Designing a nanobody against an ArsR family transcriptional regulator

The target, an ArsR family transcriptional regulator from Propionivibrio (possibly one domain of it): MTNADKRDNGACGCALSARGRALLFGLSSLNRLRVLYALEDEERCVGELVDALGLSQSLVSQQLGLLLDGKLVSARRSGRRTYYAIASPDLNALLKMALDTYRHS

The starting nanobody, numbered sequentially like the target: QVQLQESGGGLVQPGGSLRLSCAASGSIFSRAIMGWYRQPPGKQREWVATIIRGVLANYADSVKGRFAISRDNAKNTVYLQMNDLKPEDTAVYYCNALRRRSSSWGQGTQVTVSS

Predicted starting complex, target first:
Amino acid sequence: MTNADKRDNGACGCALSARGRALLFGLSSLNRLRVLYALEDEERCVGELVDALGLSQSLVSQQLGLLLDGKLVSARRSGRRTYYAIASPDLNALLKMALDTYRHS
Amino acid sequence: QVQLQESGGGLVQPGGSLRLSCAASGSIFSRAIMGWYRQPPGKQREWVATIIRGVLANYADSVKGRFAISRDNAKNTVYLQMNDLKPEDTAVYYCNALRRRSSSWGQGTQVTVSS
Repeated sequence: MTNADKRDNGACGCALSARGRALLFGLSSLNRLRVLYALEDEERCVGELVDALGLSQSLVSQQLGLLLDGKLVSARRSGRRTYYAIASPDLNALLKMALDTYRHS
Repeated sequence: QVQLQESGGGLVQPGGSLRLSCAASGSIFSRAIMGWYRQPPGKQREWVATIIRGVLANYADSVKGRFAISRDNAKNTVYLQMNDLKPEDTAVYYCNALRRRSSSWGQGTQVTVSS
């Protein structure tokens, strides 16, 4: 059983998918939300996220690890740097809608 | 490509206020991550504040509670409201759009806090 399977373990037996639970997890922390939306339009490495968000490198790395585990972001190695991006176009579209709803509600 | 122009700096007494503006020219401003940075005399440029999509603001500890970042998408402008200014806030202030890899720094706007 993988860590993803543990997250897919609908403890309540509800129909909420593993992706739905991961999204709620990602949106439940202000720092995770900042990292996630900093990636909405382009991939970034840790250093760029540190510069953009003013958070420590250790905190950014911790958030990226959690987002990777939740499959909300993907990682791509290029040379000596790892670049992170929103995991899929469908997820990115959902994140954009969620933020727009928040601003208008 | 986006060009950024800072304005609103000046000389102010301690305890005073200033509002800086960062006007953007070019397309696609509303979704950019916008930030303010400053370079105090003889020191390296340091981060001050960032706003993501007009909703998610974050601040350096040294300015929390005194500075407020905001943006007006209709005017393609980001603001930094600076209240209760202190001599250590003296610096050249820069804005930057961190959404694009080709970001460059402008001339900045000088803020001097002195009695």

All structures and outcomes here are computed rather than measured, so real binding may differ.

What happens when the nanobody takes the change Leu98Arg in CDR3?

Prediction: The change is predicted to improve binding. Leu98 packs against target Ala52 and makes a backbone hydrogen bond to target Arg44. Arg98 gives up that bond but lies against both Asp51 and Ala52, and a long, positive side chain plausibly suits this acidic spot. Binder Ile52 also gains contact with target Leu53, and binder Arg101 with target Tyr83. This variant becomes the working design.

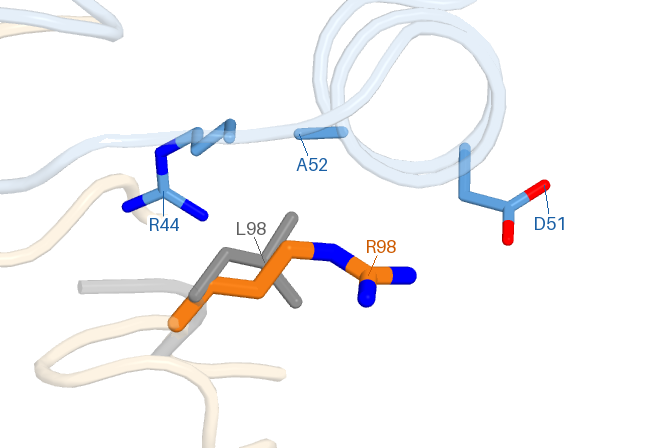
Leu98Arg near target Arg44, Asp51 and Ala52, with the old side chain gray, the new one orange and target residues blue. These views use one predicted model apiece and draw its polar contacts as dashes; some don't hold up in repeat predictions, and the text doesn't count them.

How does Ala57Pro in CDR2 compare with the working design?

Prediction: Predicted binding is about the same. Both residues hydrogen-bond to target Arg34 through the backbone, which may be why the side chain matters little here. Binder Arg31 gains a salt bridge to target Asp41 but also approaches the like charge of target Lys96. Ala57 stays.

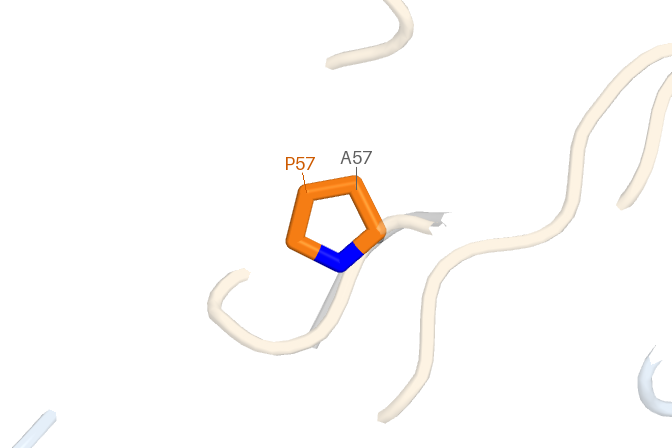
Ala57Pro, with no target residue close enough to be drawn.

What does Thr50Val + Ala57Ser do in CDR2?

Prediction: Predicted affinity is higher. Thr50 touches target Ala52 and hydrogen-bonds to its backbone, whereas Val50, similar in size but nonpolar, rests against target Leu53. Framework Trp47 now bonds to the Ala52 backbone, while binder Ile33 loses contact with that residue. Ser57 keeps the backbone bond to target Arg34. A better hydrophobic match is plausible, though neither change is tested alone. Both enter the working design.

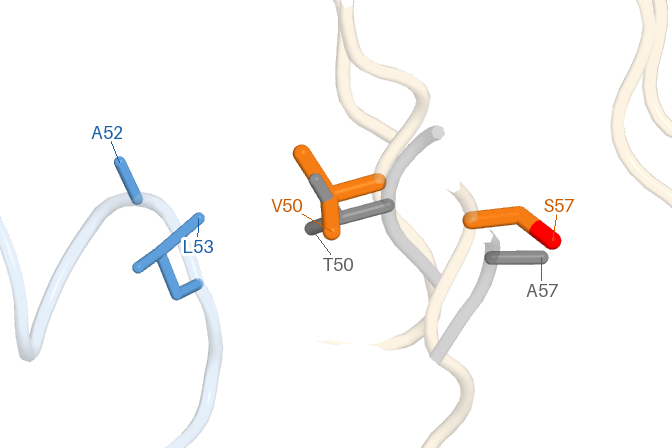
Thr50Val + Ala57Ser with target Ala52 and Leu53.

What follows from Arg31His + Ile33Ser in CDR1?

Prediction: The pair is predicted to impair binding severely, and no reliable complex emerges. In the working design, Arg31 forms a salt bridge with target Asp41 and Ile33 sits against target Ala38. Histidine is mostly uncharged and serine is small and polar, so either substitution could remove a useful contact. Neither is kept.

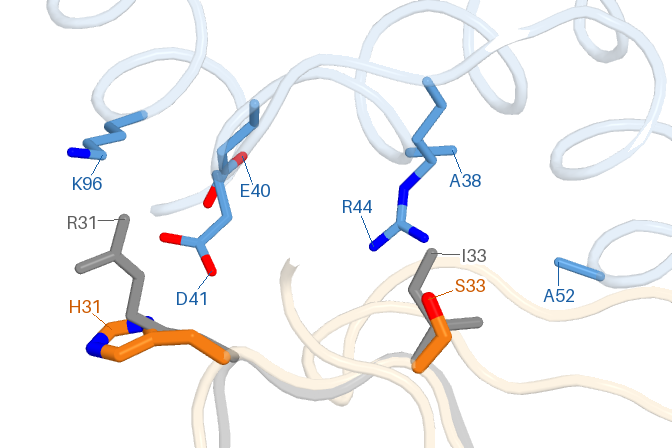
Arg31His + Ile33Ser laid onto the earlier design's pose, near target Ala38, Asp41 and Lys96.

How does the nanobody respond to Leu56Val in CDR2?

Prediction: Predicted binding is much weaker, with no dependable placement on the target. Leu56 nestles against the helical target residues Leu33 and Tyr37. Valine is also hydrophobic but one carbon shorter, so it probably cannot reach far enough to fill this space. Leu56 stays.

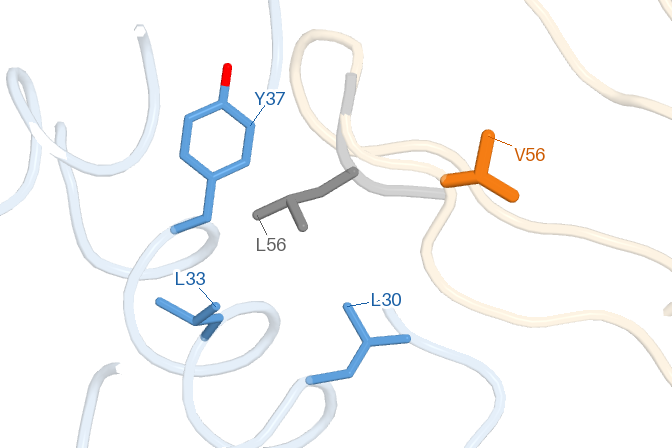
Leu56Val beside target Leu30, Leu33 and Tyr37.

What is the effect of Ile52Phe + Val55Ile in CDR2?

Prediction: This variant is far inferior by the score, and its position on the target is uncertain. Ile52 fits against target Arg34, Tyr37 and Leu53, and Val55 against target Leu99 and Tyr102. Both replacements add bulk, which suggests crowding at one site or both. The working design is unchanged.

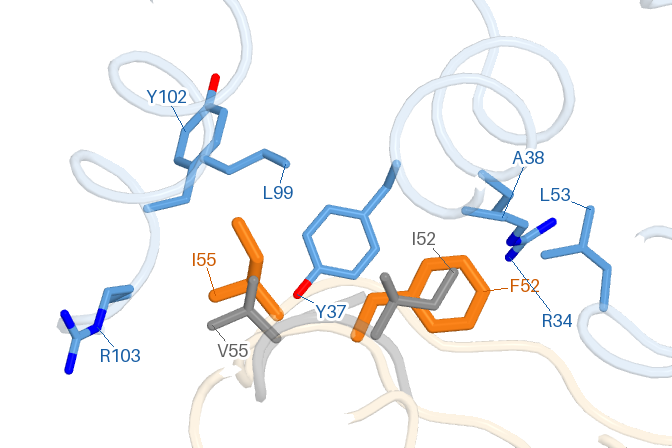
Ile52Phe + Val55Ile among target Arg34, Tyr37, Leu53, Leu99 and Tyr102.

Where does Arg98Ser in CDR3 leave the design?

Prediction: Predicted affinity is lower. Ser98 trades arginine's packing on target Asp51 and Ala52 for hydrogen bonds to target Arg44. Binder Ile33 and Arg100 gain contact with target Ala52 and Glu42, respectively. However, binder Trp47 loses its bond to Ala52, and binder Arg101 loses its backbone bond to Glu42 and its salt bridge to target Glu43. The cost may lie in these surrounding losses more than at position 98 itself. Arg98 stays.

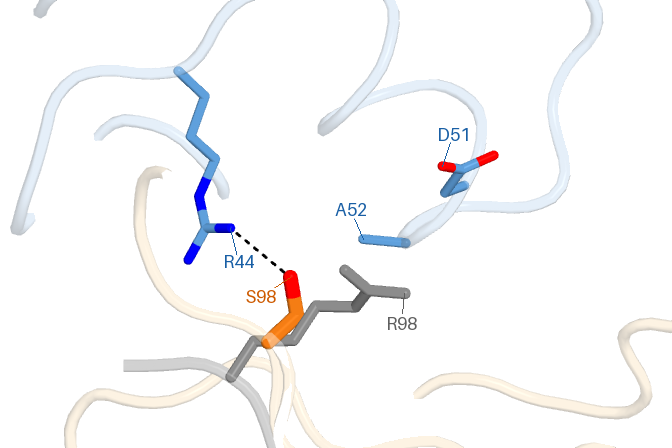
Arg98Ser with target Arg44, Asp51 and Ala52.

How does Arg53Val + Asn58Gln in CDR2 fare?

Prediction: Predicted binding is far weaker, and the model finds no convincing arrangement. Arg53 touches target Leu99 and forms a salt bridge with target Glu40, which valine cannot do. Asn58 hydrogen-bonds to target Arg34 and the backbone of target Leu53, a geometry the longer glutamine may not match. Either loss could be responsible, and both changes are dropped.

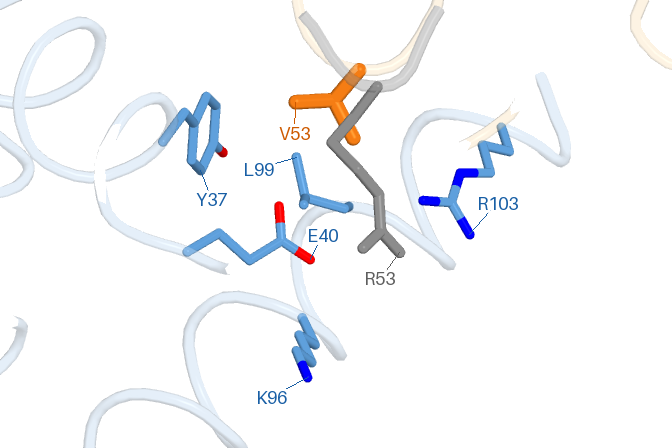
Arg53Val near target Tyr37, Glu40 and Leu99.

What comes of Arg31Lys + Arg53Lys, in CDR1 and CDR2?

Prediction: Together they are predicted to improve binding. Lys31 still touches target Asp41, without arginine's salt bridge or its closeness to target Lys96. Lys53 retains the contacts with target Glu40 and Leu99, and adds a salt bridge to Asp41, packing on target Tyr37 and a backbone bond to target Arg103. It now sits near Lys96 itself, but serving both acidic residues may outweigh that repulsion. The pair joins the working design, with the credit undivided.

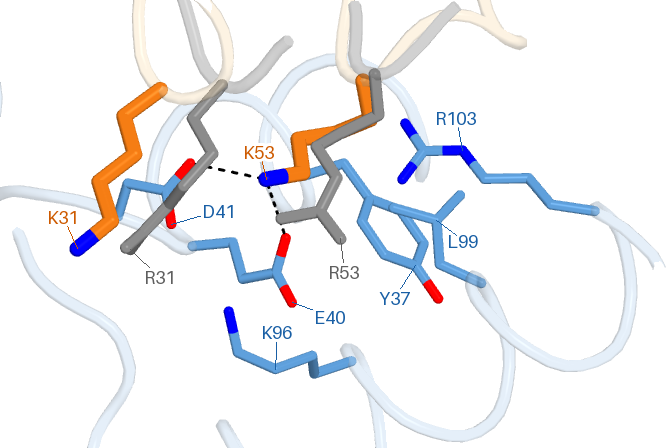
Arg31Lys + Arg53Lys with target Tyr37, Glu40, Asp41, Lys96 and Leu99.

What happens with Asn58Tyr + Arg100His, in CDR2 and CDR3?

Prediction: Predicted affinity is much lower, with no trustworthy bound structure. Asn58 lies against target Arg34 and bonds to the backbone of target Leu53, where a tyrosine ring may be too large. Arg100 makes a backbone bond to target Glu42, and histidine would reduce the positive charge beside that acidic loop. The effects cannot be separated, and neither change is kept.

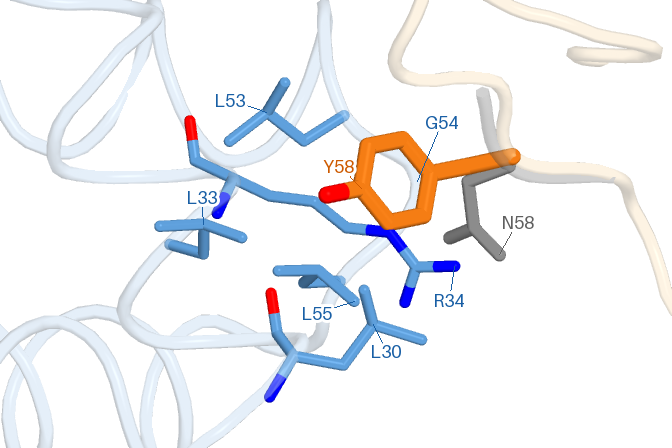
Asn58Tyr laid onto the earlier design's pose, near target Arg34, Leu53 and Gly54.

How does Ile28Asp + Leu56Ile, in CDR1 and CDR2, compare?

Prediction: The variant is superior by the score. Position 28 has no consistent target contact before or after. Ile56 keeps leucine's packing against target Leu33 and Tyr37 and adds Arg34. Isoleucine branches like valine but is as large as leucine, so it may fill the space better, although an indirect contribution from Asp28 remains possible. Both are carried forward.

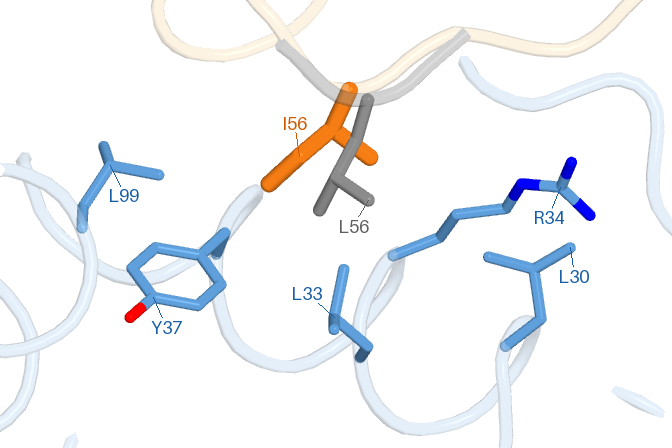
Leu56Ile against target Leu33, Arg34 and Tyr37.

What does Ile52Val + Val55Thr do in CDR2?

Prediction: These changes are predicted to impair binding greatly, leaving the complex poorly defined. Valine shortens the side chain that meets target Arg34, Tyr37 and Leu53. Threonine puts a hydroxyl where Val55 meets target Leu99, Tyr102 and Arg103. Since the bulkier pair also fares badly, this surface seems sensitive to size and perhaps polarity. Ile52 and Val55 stay.

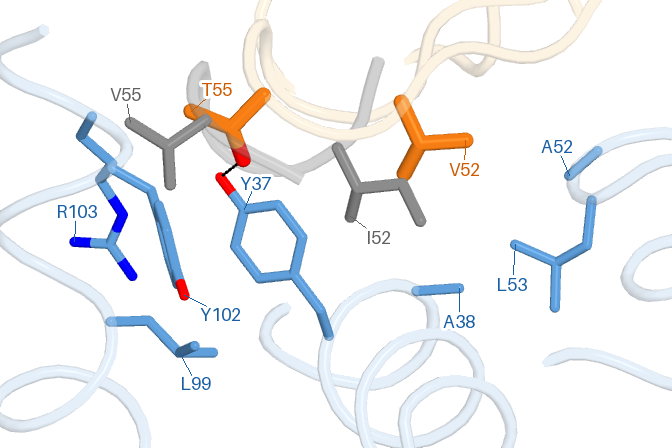
Ile52Val + Val55Thr among target Tyr37, Leu53, Leu99, Tyr102 and Arg103.

What is the result of Ile56Leu + Arg101Gly, in CDR2 and CDR3?

Prediction: Predicted binding is much weaker. Leu56 touches target Arg34 and Tyr37 but misses Leu33. Arg101 forms a salt bridge with target Glu43 and leans on target Tyr83, despite nearby target Arg76; Gly101 offers only a backbone bond to target Glu48. Hydrogen bonds from binder Trp47 to target Ala52 and from binder Asn58 to target Arg34 also disappear. Earlier working designs carry Leu56, so glycine is the likelier cause, though it is not isolated. Both changes are discarded.

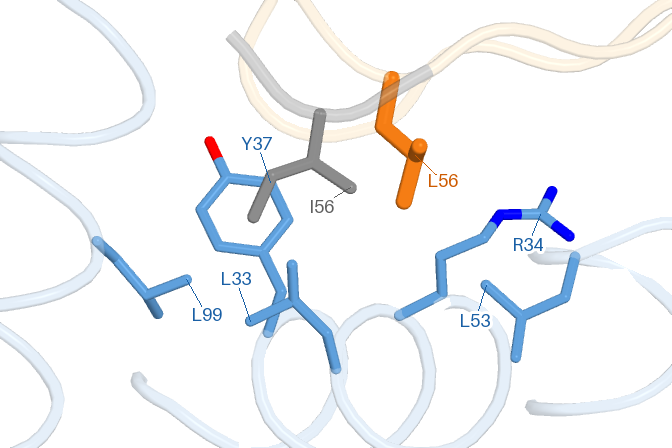
Ile56Leu beside target Leu33, Arg34 and Tyr37.

How does the design take Val50Pro + Arg98Phe, in CDR2 and CDR3?

Prediction: It is far inferior by the score, with no credible docking. Val50 packs against target Ala52 and Leu53, and proline could distort the backbone supporting that contact. Phenylalanine replaces the flexible, charged Arg98 with a rigid ring beside target Asp51 and Ala52. Either might disrupt the fit, and neither is adopted.

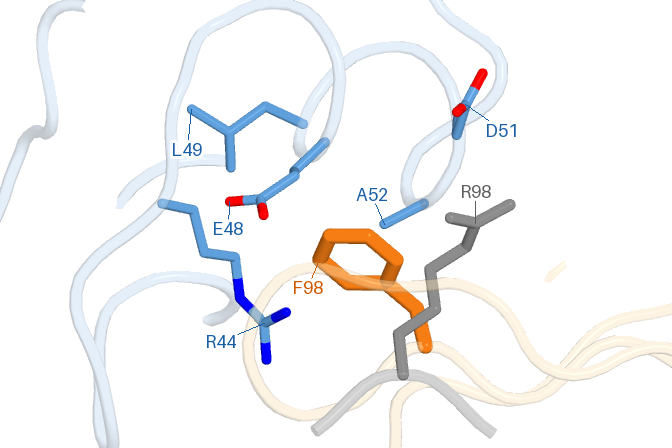
Arg98Phe near target Arg44, Glu48, Asp51 and Ala52.

What follows from Ile56Glu + Arg98Thr, in CDR2 and CDR3?

Prediction: Predicted affinity is far lower, and the binding arrangement is unresolved. Glutamate brings a charge into the largely hydrophobic site that Ile56 occupies against target Leu33, Arg34 and Tyr37. Threonine is probably too short to reproduce the packing of Arg98 on target Asp51 and Ala52. Burying a charge looks costly, but this pair cannot establish that. The working design stands.

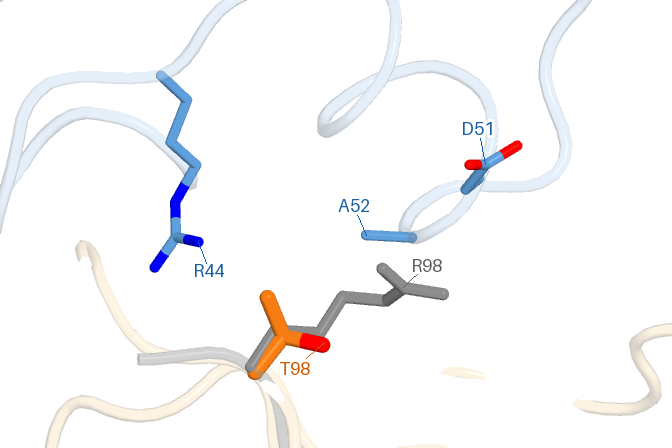
Arg98Thr laid onto the earlier design's pose, near target Arg44, Asp51 and Ala52.

What is the effect of Ser57Pro + Arg101Gly, in CDR2 and CDR3?

Prediction: The combination is predicted to impair binding sharply. Pro57 loses the backbone bond to target Arg34. Gly101 exchanges arginine's contacts with target Glu43 and Tyr83 for backbone bonds to target Glu48 and Arg81. Other new bonds appear, including a salt bridge from binder Arg98 to target Asp51, but binder Ile33, Tyr37 and Trp47 lose contacts with target Ala38, Asp51 and Ala52, respectively. Proline at 57 is neutral in an earlier design, so suspicion again falls on glycine, without proof. Neither change is kept.

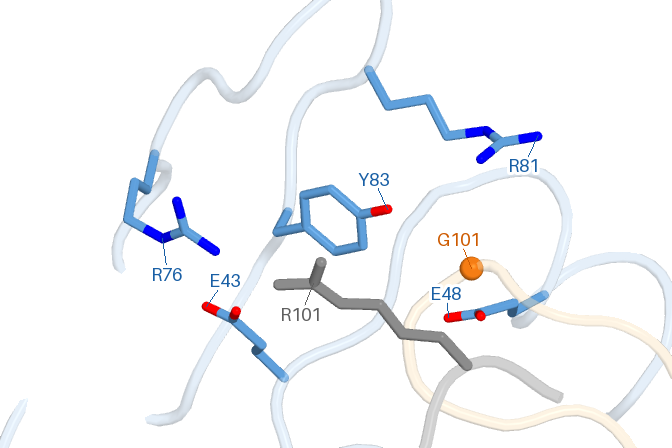
Arg101Gly near target Glu43, Glu48, Arg76, Arg81 and Tyr83.

How does Arg98Ser in CDR3 fare in the present working design?

Prediction: Predicted binding is essentially unchanged. Ser98 again swaps packing on target Asp51 and Ala52 for hydrogen bonds to target Arg44. This time binder Arg100 gains packing on target Glu42 and Glu43 and a salt bridge to Glu43, while binder Arg101 moves away from the like charge of target Arg76. These shifts may compensate, suggesting that serine's cost depends on its surroundings. Arg98 stays.

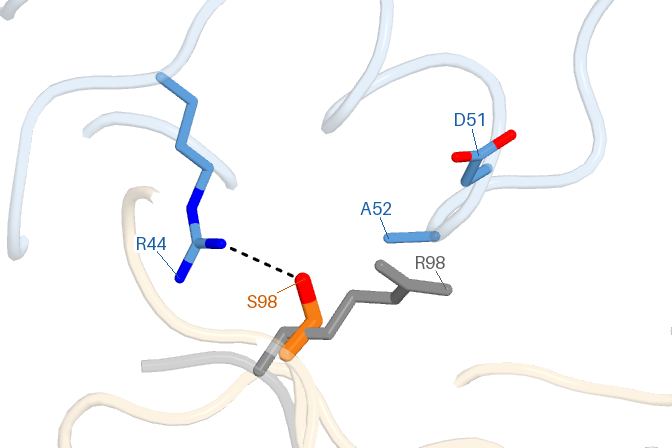
Arg98Ser beside target Arg44, Asp51 and Ala52.

The best design carries Ile28Asp + Arg31Lys + Thr50Val + Arg53Lys + Leu56Ile + Ala57Ser + Leu98Arg. It is far superior to the starting nanobody by the score, and its interface is modelled with confidence.

Its sequence: QVQLQESGGGLVQPGGSLRLSCAASGSDFSKAIMGWYRQPPGKQREWVAVIIKGVISNYADSVKGRFAISRDNAKNTVYLQMNDLKPEDTAVYYCNARRRRSSSWGQGTQVTVSS

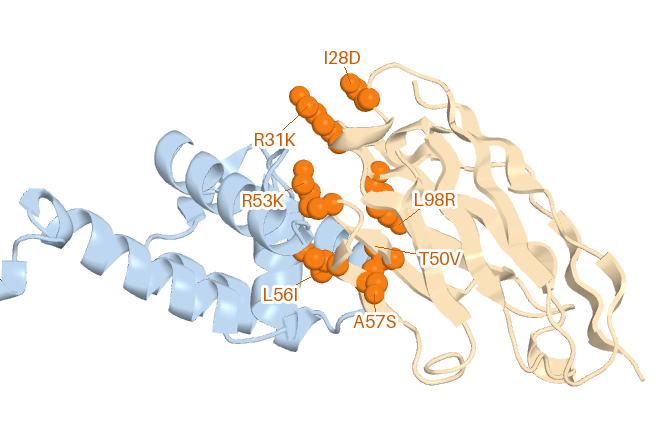
The final complex, with the target pale blue, the binder pale orange and side chains that differ from the start as orange spheres.

The predictions favor closely fitted aliphatic side chains against the target's helices. Binder Val50, Ile52 and Ile56 together cover target Leu33, Arg34, Tyr37, Ala52 and Leu53, while binder Val55 meets target Leu99, Tyr102 and Arg103, and binder Ile33 meets target Ala38. Hydrogen bonds from binder Tyr37, Trp47, Ser57 and Asn58 surround this core, with the compact, polar asparagine apparently suited to its place.

They also favor positive charge along the target's acidic stretch: binder Lys53 at Glu40 and Asp41, Arg99 at Glu42, and Arg101 at Glu43. Binder position 98 does well with arginine, though serine can match it in some settings.

The predictions argue most directly against shortening binder position 56 to valine. On the evidence of paired changes, they also discourage resizing position 52, adding bulk or polarity at 55, enlarging 58, placing a charge at 56 or proline at 50, and removing the positive side chains at 31, 53, 100 or 101.